Interviewer: A lone tryptophan sits almost at the end of our target, a tail protein from Pseudomonadota.

The target reads: MASTYITATGDALDLICLRAYGVQAGAVAQVLEANPEIADIAHRLPAGVEIILPDLAVQDQARQPVRLWD

The starting nanobody reads: QVQLVESGGGLVQAGGSLRLSCAASGSIAGIDNRGWYRQAPGKQRELVAAILSDGRTEYADSVKGRFTISRGNAKNTVYLQMNSLSVEDTAVYYCAALFVVYDRYGHLWATPEYWGQGTQVTVSS

The two are predicted to dock like this:
């Protein structure tokens, strides 16, 4: 399931990946491949940026989002 | 670390209005994804409104047209304007900071990462 994360002010891509995938080798690189335009600002993102989160092999440490409504 | 403080709850007659406030504090507080949840006695906590960092808002069907979520001039403060209240709106209302994704079908998925202490809203008939 590919999804789109919406950034908060000051987000860093490595922490986004930790929150989304848990401890996952190569997650940052794979997300950068899906979002090449953010490479120069990935260390400190502005709010409101859409980040594509590709499906990866994910350890069970990742948080499970809750679907809000249909 | 983020702290969320709700205010504005209380007792109100049916048909009335209340405005809830949620102020975030912490060294990195800025524009984030924020939501209001509520929990009525004997029911599960449910998300009623969310405001995303890009300005989009989402509402539960049960509150559309009556509730409005907004971000204040202080970007770390979010409000919930609740109009046309009924007894069914009686609940503890919680503010939450959210990890939010949209799936490929456009459905919003959220994980609350930080919670406020909650504020009681009681609607009398």
């Amino acid at each position: 399931m590919a999804s789109t994360y919406i950034t908060a002010t000051g987000d860093a891509l490595d922490l986004i990946c930790l929150r989304a995938y848990g401890v996952q080798a190569g997650a940052v690189a794979q997300v950068l491949e899906a979002n090449p335009e953010i490479a120069d600002i990935a260390h400190r993102l502005p709010a409101g940026v859409e980040i594509i989160l590709p499906d990866l092999a994910v350890q069970d440490q990742a948080r499970q989002p809750v679907r809000l409504w249909d | 670390q983020v702290q969320l403080v709700e205010s504005g709850g209380g007792l109100v007659q049916a048909g009335g209005s209340l405005r809830l406030s949620c102020a975030a504090s912490g060294s990195i507080a800025g524009i984030d994804n924020r939501g209001w949840y509520r929990q009525a006695p004997g029911k599960q906590r449910e998300l009623v409104a969310a405001i995303l960092s890009d300005g989009r808002t989402e509402y539960a069907d049960s509150v559309k047209g009556r509730f409005t979520i907004s971000r204040g001039n202080a970007k770390n403060t979010v409000y919930l304007q609740m109009n046309s209240l009924s007894v069914e709106d009686t609940a503890v209302y919680y503010c939450a900071a959210l990890f939010v994704v949209y799936d490929r079908y456009g459905h919003l998925w959220a994980t609350p990462e930080y919670w406020g202490q909650g504020t009681q809203v009681t609607v009398s008939s």

How should I read the substitutions?

Designer: All are in the binder, and numbering is sequential along each chain. Structures and binding effects alike are computed, not measured.

Interviewer: E58, in CDR2, rests against that tryptophan, target W69. Would you expect E58→G to destabilise the complex?

Designer: Yes, the complex is predicted to be destabilised. No reliable pose emerges, perhaps because glycine leaves no side chain to cover the ring.

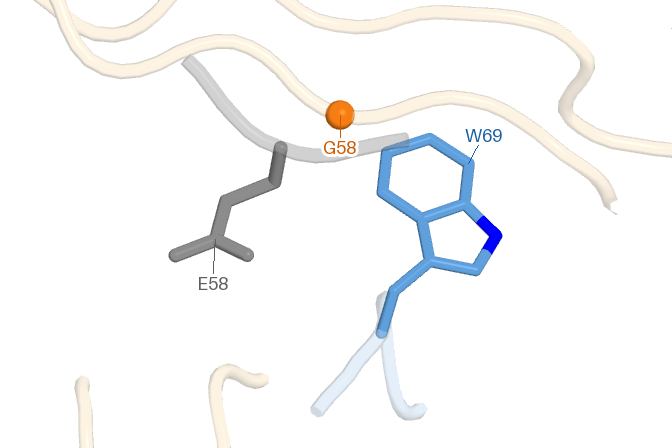
E58→G beside target W69, with the old side chain gray, the new residue orange and the target blue. Here and below, any dashes link polar atoms that lie close in one sampled model; some don't hold up in repeat predictions, and the text doesn't count them.

Interviewer: D32, in CDR1, grazes target A8. Does D32→N hurt or help?

Designer: It hurts predicted binding and leaves the pose uncertain. So faint a contact doesn't explain the loss.

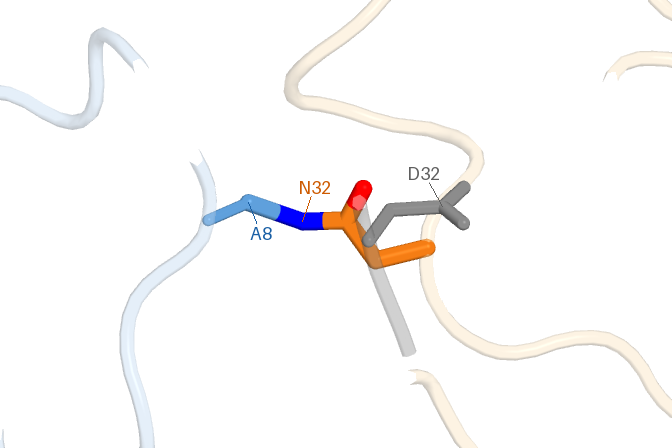
D32→N beside target A8.

Interviewer: Y59, in CDR2, skims target W69, while Y102, in CDR3, pairs backbones with target T4 and touches I6. Would Y59→H/Y102→L bind less well than the baseline?

Designer: No, it should bind about as well in the model. H59 has no steady contact, and packing on target I6 and S3 lapses. L102 keeps the backbone hydrogen bond, which may matter more than the ring.

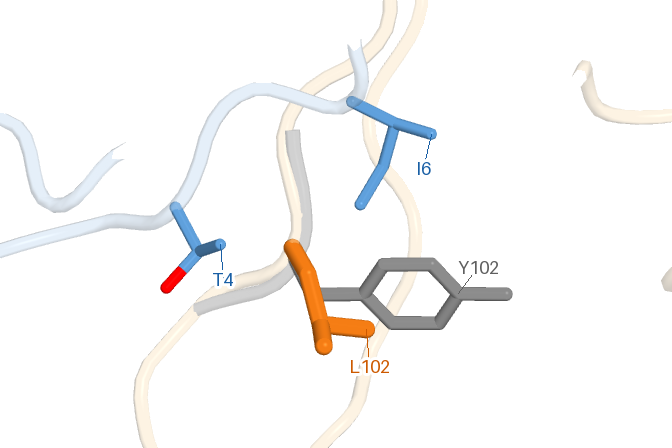
Y102→L beside target T4 and I6.

Interviewer: In CDR3, F99 nestles against target Y5, R19 and A20, and L108 holds target L68 by packing and a backbone bond. Is F99→R/L108→P worth synthesizing for tighter binding?

Designer: No, it is predicted to bind far worse, with no dependable pose. Arginine may be repelled by target R19, though the two substitutions can't be separated here.

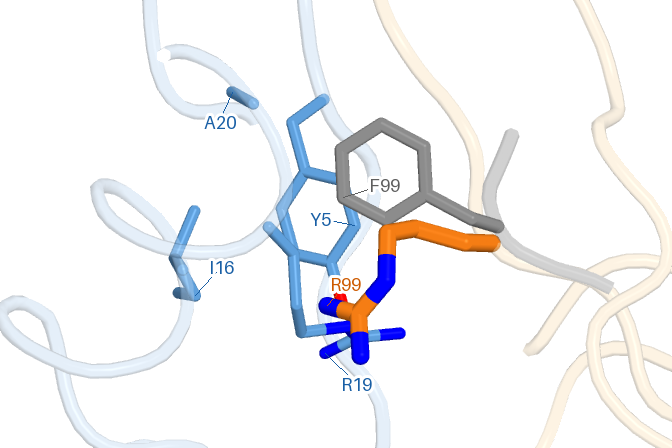
F99→R laid onto the earlier pose, near target Y5, R19 and A20.

Interviewer: Y102 meets target T4 and I6, and nearby binder R104 brushes target A2. What is the net effect of Y102→L/R104→F?

Designer: No net effect is predicted. L102 retains its backbone bond, and F104 only skims target M1 and A2. Neither original side chain seems essential, and the start remains the baseline.

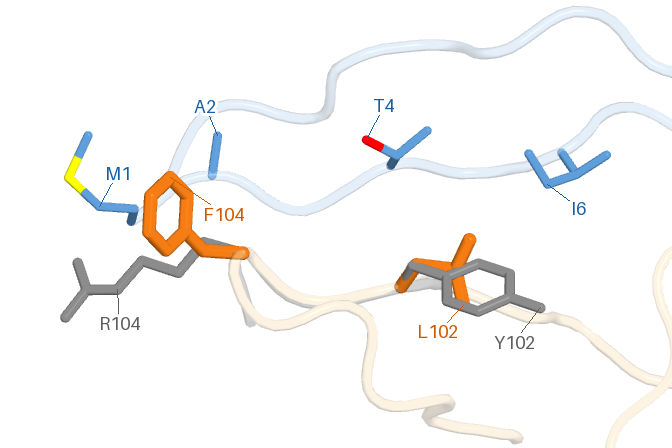
Y102→L/R104→F beside target M1, A2, T4 and I6.

Interviewer: T111, in CDR3, scarcely reaches target R63 and V66. Tighter or looser after T111→K?

Designer: Tighter, by prediction, so this candidate becomes the baseline. K111 hydrogen-bonds to the backbones of target R19 and R63 and lies against P65. Its long, amine-tipped side chain probably ties the target's helix to its tail, outweighing binder I31's lost contacts with target T9 and A47.

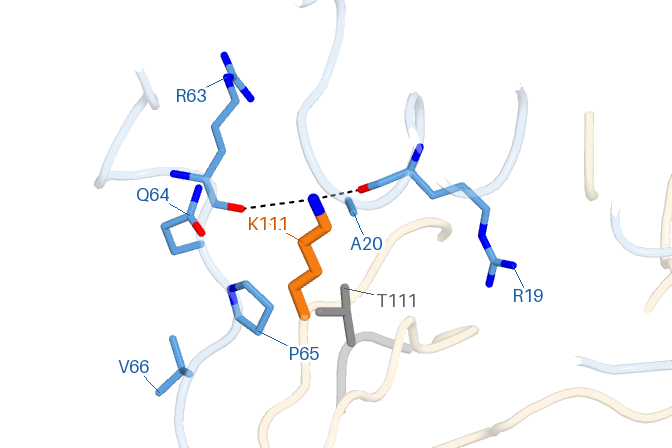
T111→K among target R19, R63, P65 and V66.

Interviewer: E58 leans on target W69, while A110, in CDR3, pairs backbones with target V66 and touches L68. Would E58→L/A110→S destabilise the complex?

Designer: Yes, that is the prediction. Both positions keep their contacts, and binder V101 gains packing on target Y5, so the cause is unclear. Serine's hydroxyl may be a poor neighbour for greasy target L68.

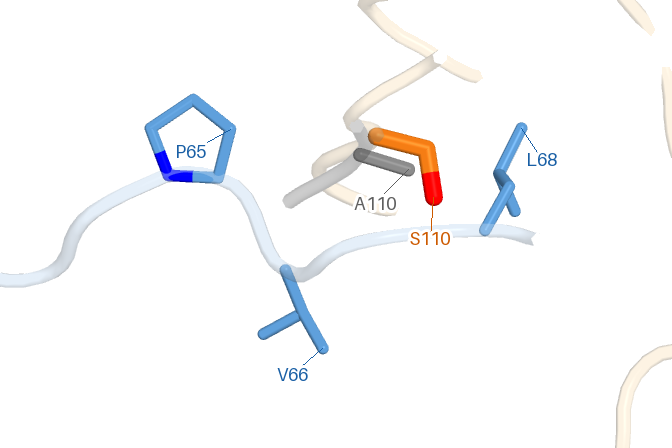
A110→S beside target P65, V66 and L68.

Interviewer: A29, in CDR1, lightly touches target A8, T9 and G10, and A110 adjoins target V66 and L68. Say whether A29→V/A110→R hurts or helps.

Designer: It hurts modelled binding. V29 merely grazes target T9, R110 has no steady partner, and the pose shifts. Target W69 leaves binder L47, E58 and A60 for W109. Arginine is probably too large for alanine's place.

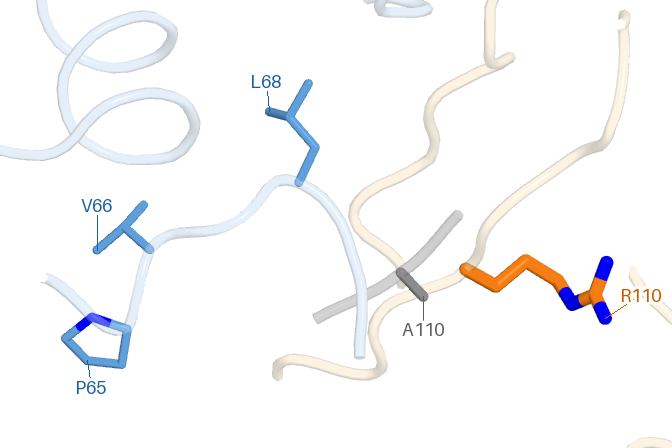
A110→R beside target P65, V66 and L68.

Interviewer: E113, in CDR3, forms a salt bridge with target R19. Would E113→W bind less well than the baseline?

Designer: Yes, far less well in the prediction, with no settled pose. A bulky, neutral ring presumably cannot replace the charge pairing.

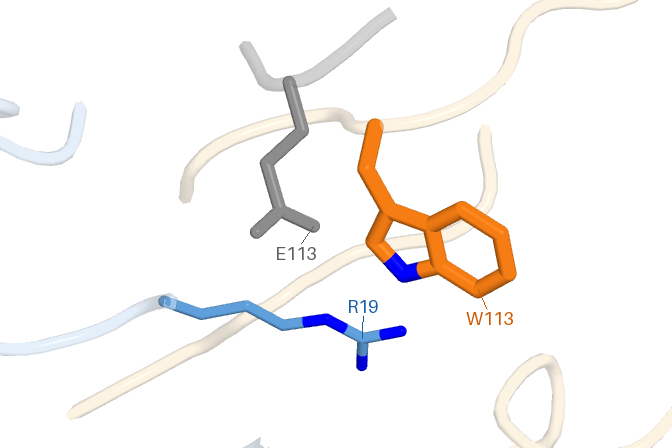
E113→W beside target R19.

Interviewer: A29 skims the target loop around T9, and F99 sits against target Y5, R19 and A20. Is A29→P/F99→Y worth making?

Designer: No, expected binding is far worse and the pose is unresolved. The added hydroxyl may crowd a snug site, or proline may distort CDR1.

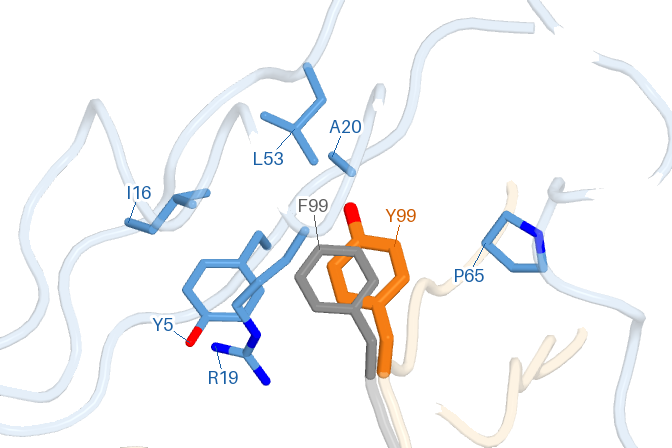
F99→Y laid onto the earlier pose, among target Y5, I16, R19, A20 and L53.

Interviewer: Back to E58, against target W69. What is the net effect of E58→W?

Designer: A net loss in computed binding, without a trustworthy pose. A second tryptophan may be too bulky there.

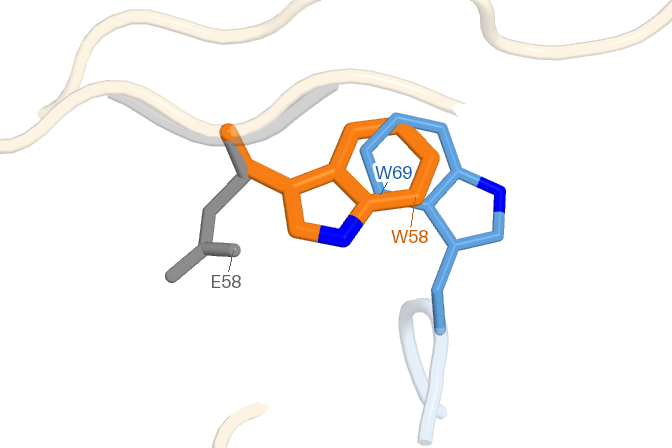
E58→W laid onto the earlier pose, beside target W69.

Interviewer: F99 contacts target Y5, R19 and A20, while K111 links target R19, R63 and P65. Tighter or looser after F99→I/K111→Y?

Designer: Far looser, the model says, and it finds no clear pose. Losing the flat ring, the bridging amine or both could be responsible.

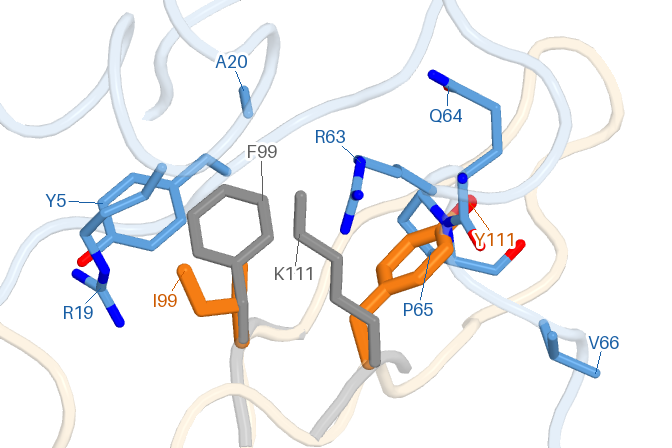
F99→I/K111→Y laid onto the earlier pose, near target Y5, R19, R63 and P65.

Interviewer: E58 touches target W69, and L108 packs and pairs backbones with target L68. Would you expect E58→L/L108→P to destabilise the complex?

Designer: No, it is predicted to be greatly stabilised, and both join K111 in the baseline. L58 covers target L68 and W69, P108 keeps both contacts with target L68, and K111 adds packing on target Q64. Leucine plausibly suits this oily patch, while proline may stiffen CDR3 and still accept a hydrogen bond through its carbonyl. Each appears earlier in a losing pair, and neither can take sole credit.

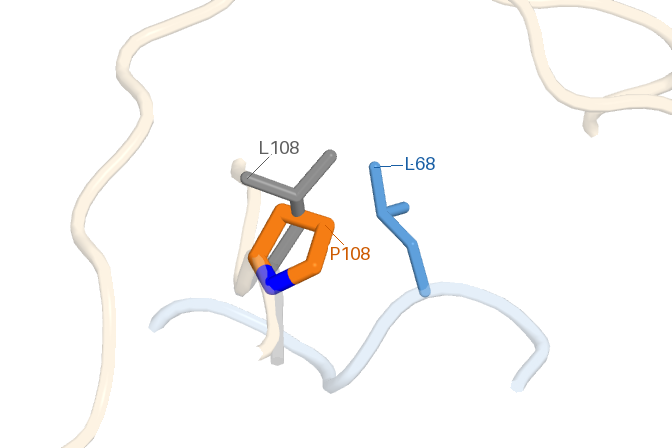
L108→P beside target L68.

Interviewer: V101, in CDR3, lies against target S3 and Y5, and K111 bonds to target R19 and R63. Does V101→H/K111→M hurt or help?

Designer: It hurts predicted binding badly, leaving no credible pose. Methionine cannot donate lysine's hydrogen bonds, and histidine may fit poorly in valine's space.

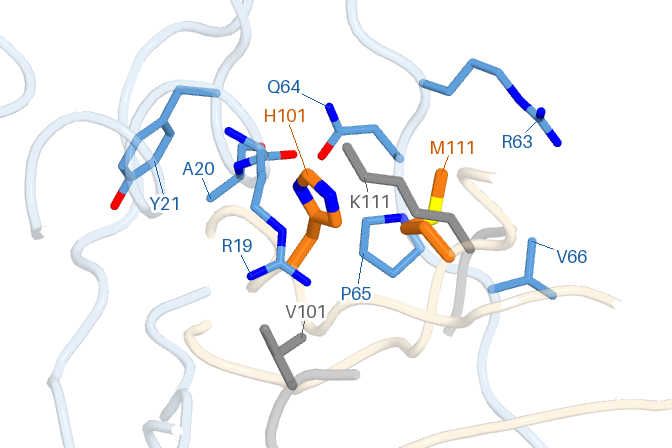
V101→H/K111→M laid onto the earlier pose, near target R19, R63, Q64 and P65.

Interviewer: A110 meets target V66 and L68, and E113 pairs with target R19. Would A110→V/E113→A bind less well than the baseline?

Designer: Yes, far less well as modelled. V110 keeps its contacts, and A113 touches target R19 and makes a backbone bond to R63. Despite new contacts elsewhere, the salt bridge goes, as do K111's bond to target R19 and L58's packing on target L68. I suspect the missing charge, though valine may contribute.

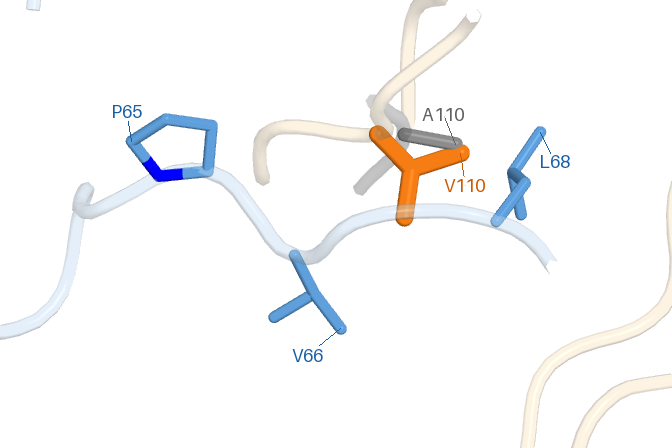
A110→V beside target P65, V66 and L68.

Interviewer: F99 faces target Y5, R19 and A20, and Y102 runs along target T4 and I6. Is F99→R/Y102→R worth synthesizing?

Designer: No, predicted binding is far worse, with no reliable pose. Both candidates carrying R99 fare badly, suggesting that positive charge is unwelcome there, although R102 may add to the loss.

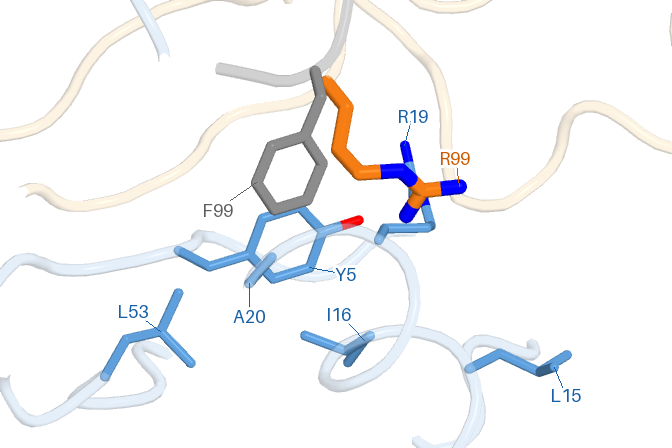
F99→R laid onto the earlier pose, among target Y5, I16, R19 and A20.

Interviewer: L58 covers target L68 and W69, and P108 holds target L68. What is the net effect of L58→F/P108→D?

Designer: A large net loss in computed binding. The contacts don't explain it, since both positions keep theirs and packing on target T4 and A8 is added. Aspartate may loosen the loop and put charge beside target L68, or phenylalanine may fit less neatly.

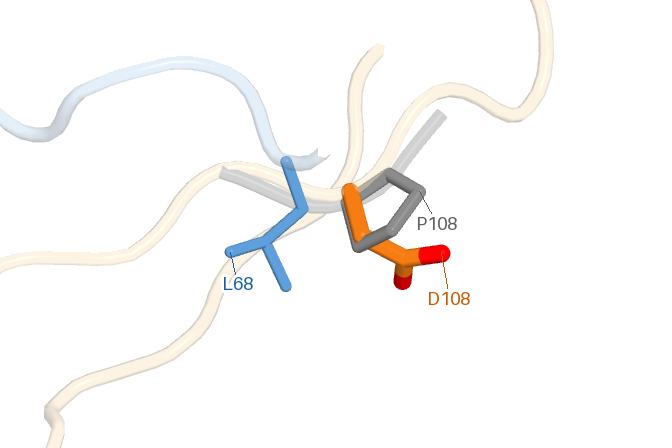
P108→D beside target L68.

Interviewer: Which candidate comes out best overall?

Designer: The one carrying E58→L/L108→P/T111→K, predicted to bind far better than the start, with a confidently modelled interface.

Its sequence is: QVQLVESGGGLVQAGGSLRLSCAASGSIAGIDNRGWYRQAPGKQRELVAAILSDGRTLYADSVKGRFTISRGNAKNTVYLQMNSLSVEDTAVYYCAALFVVYDRYGHPWAKPEYWGQGTQVTVSS

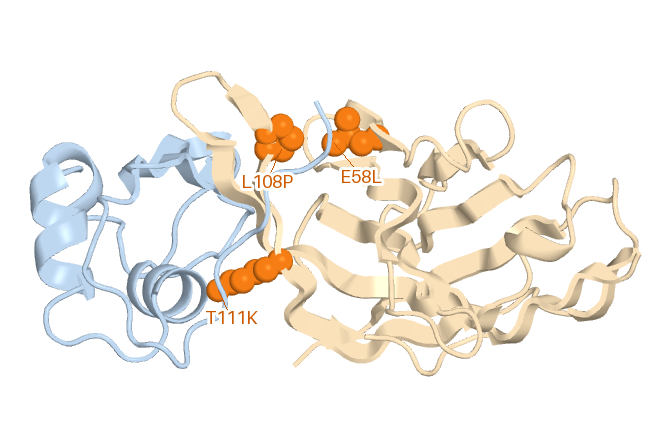
The whole final complex, with the target pale blue, the binder pale orange and the side chains of E58→L/L108→P/T111→K as orange spheres.

Interviewer: So what does this target want from a binder?

Designer: The predictions favor nonpolar cover for target L68 and W69, supplied by binder L47, L58 and A60. CDR3 follows the target's tail, with P108 and a small A110 pairing backbones with target L68 and V66, and binder H107 and W109 packing alongside. Around target R19, they favor a plain aromatic ring at binder position 99, lysine at 111 and an acid at 113. Binder V101 and the backbone at 102 hold the target's first strand, and leucine is tolerated at 102.

They argue against glycine or tryptophan at binder position 58, asparagine at 32 and giving up the salt bridge. On the less direct evidence of paired substitutions, they also discourage replacing F99 or K111, enlarging A110 or putting an acid at 108.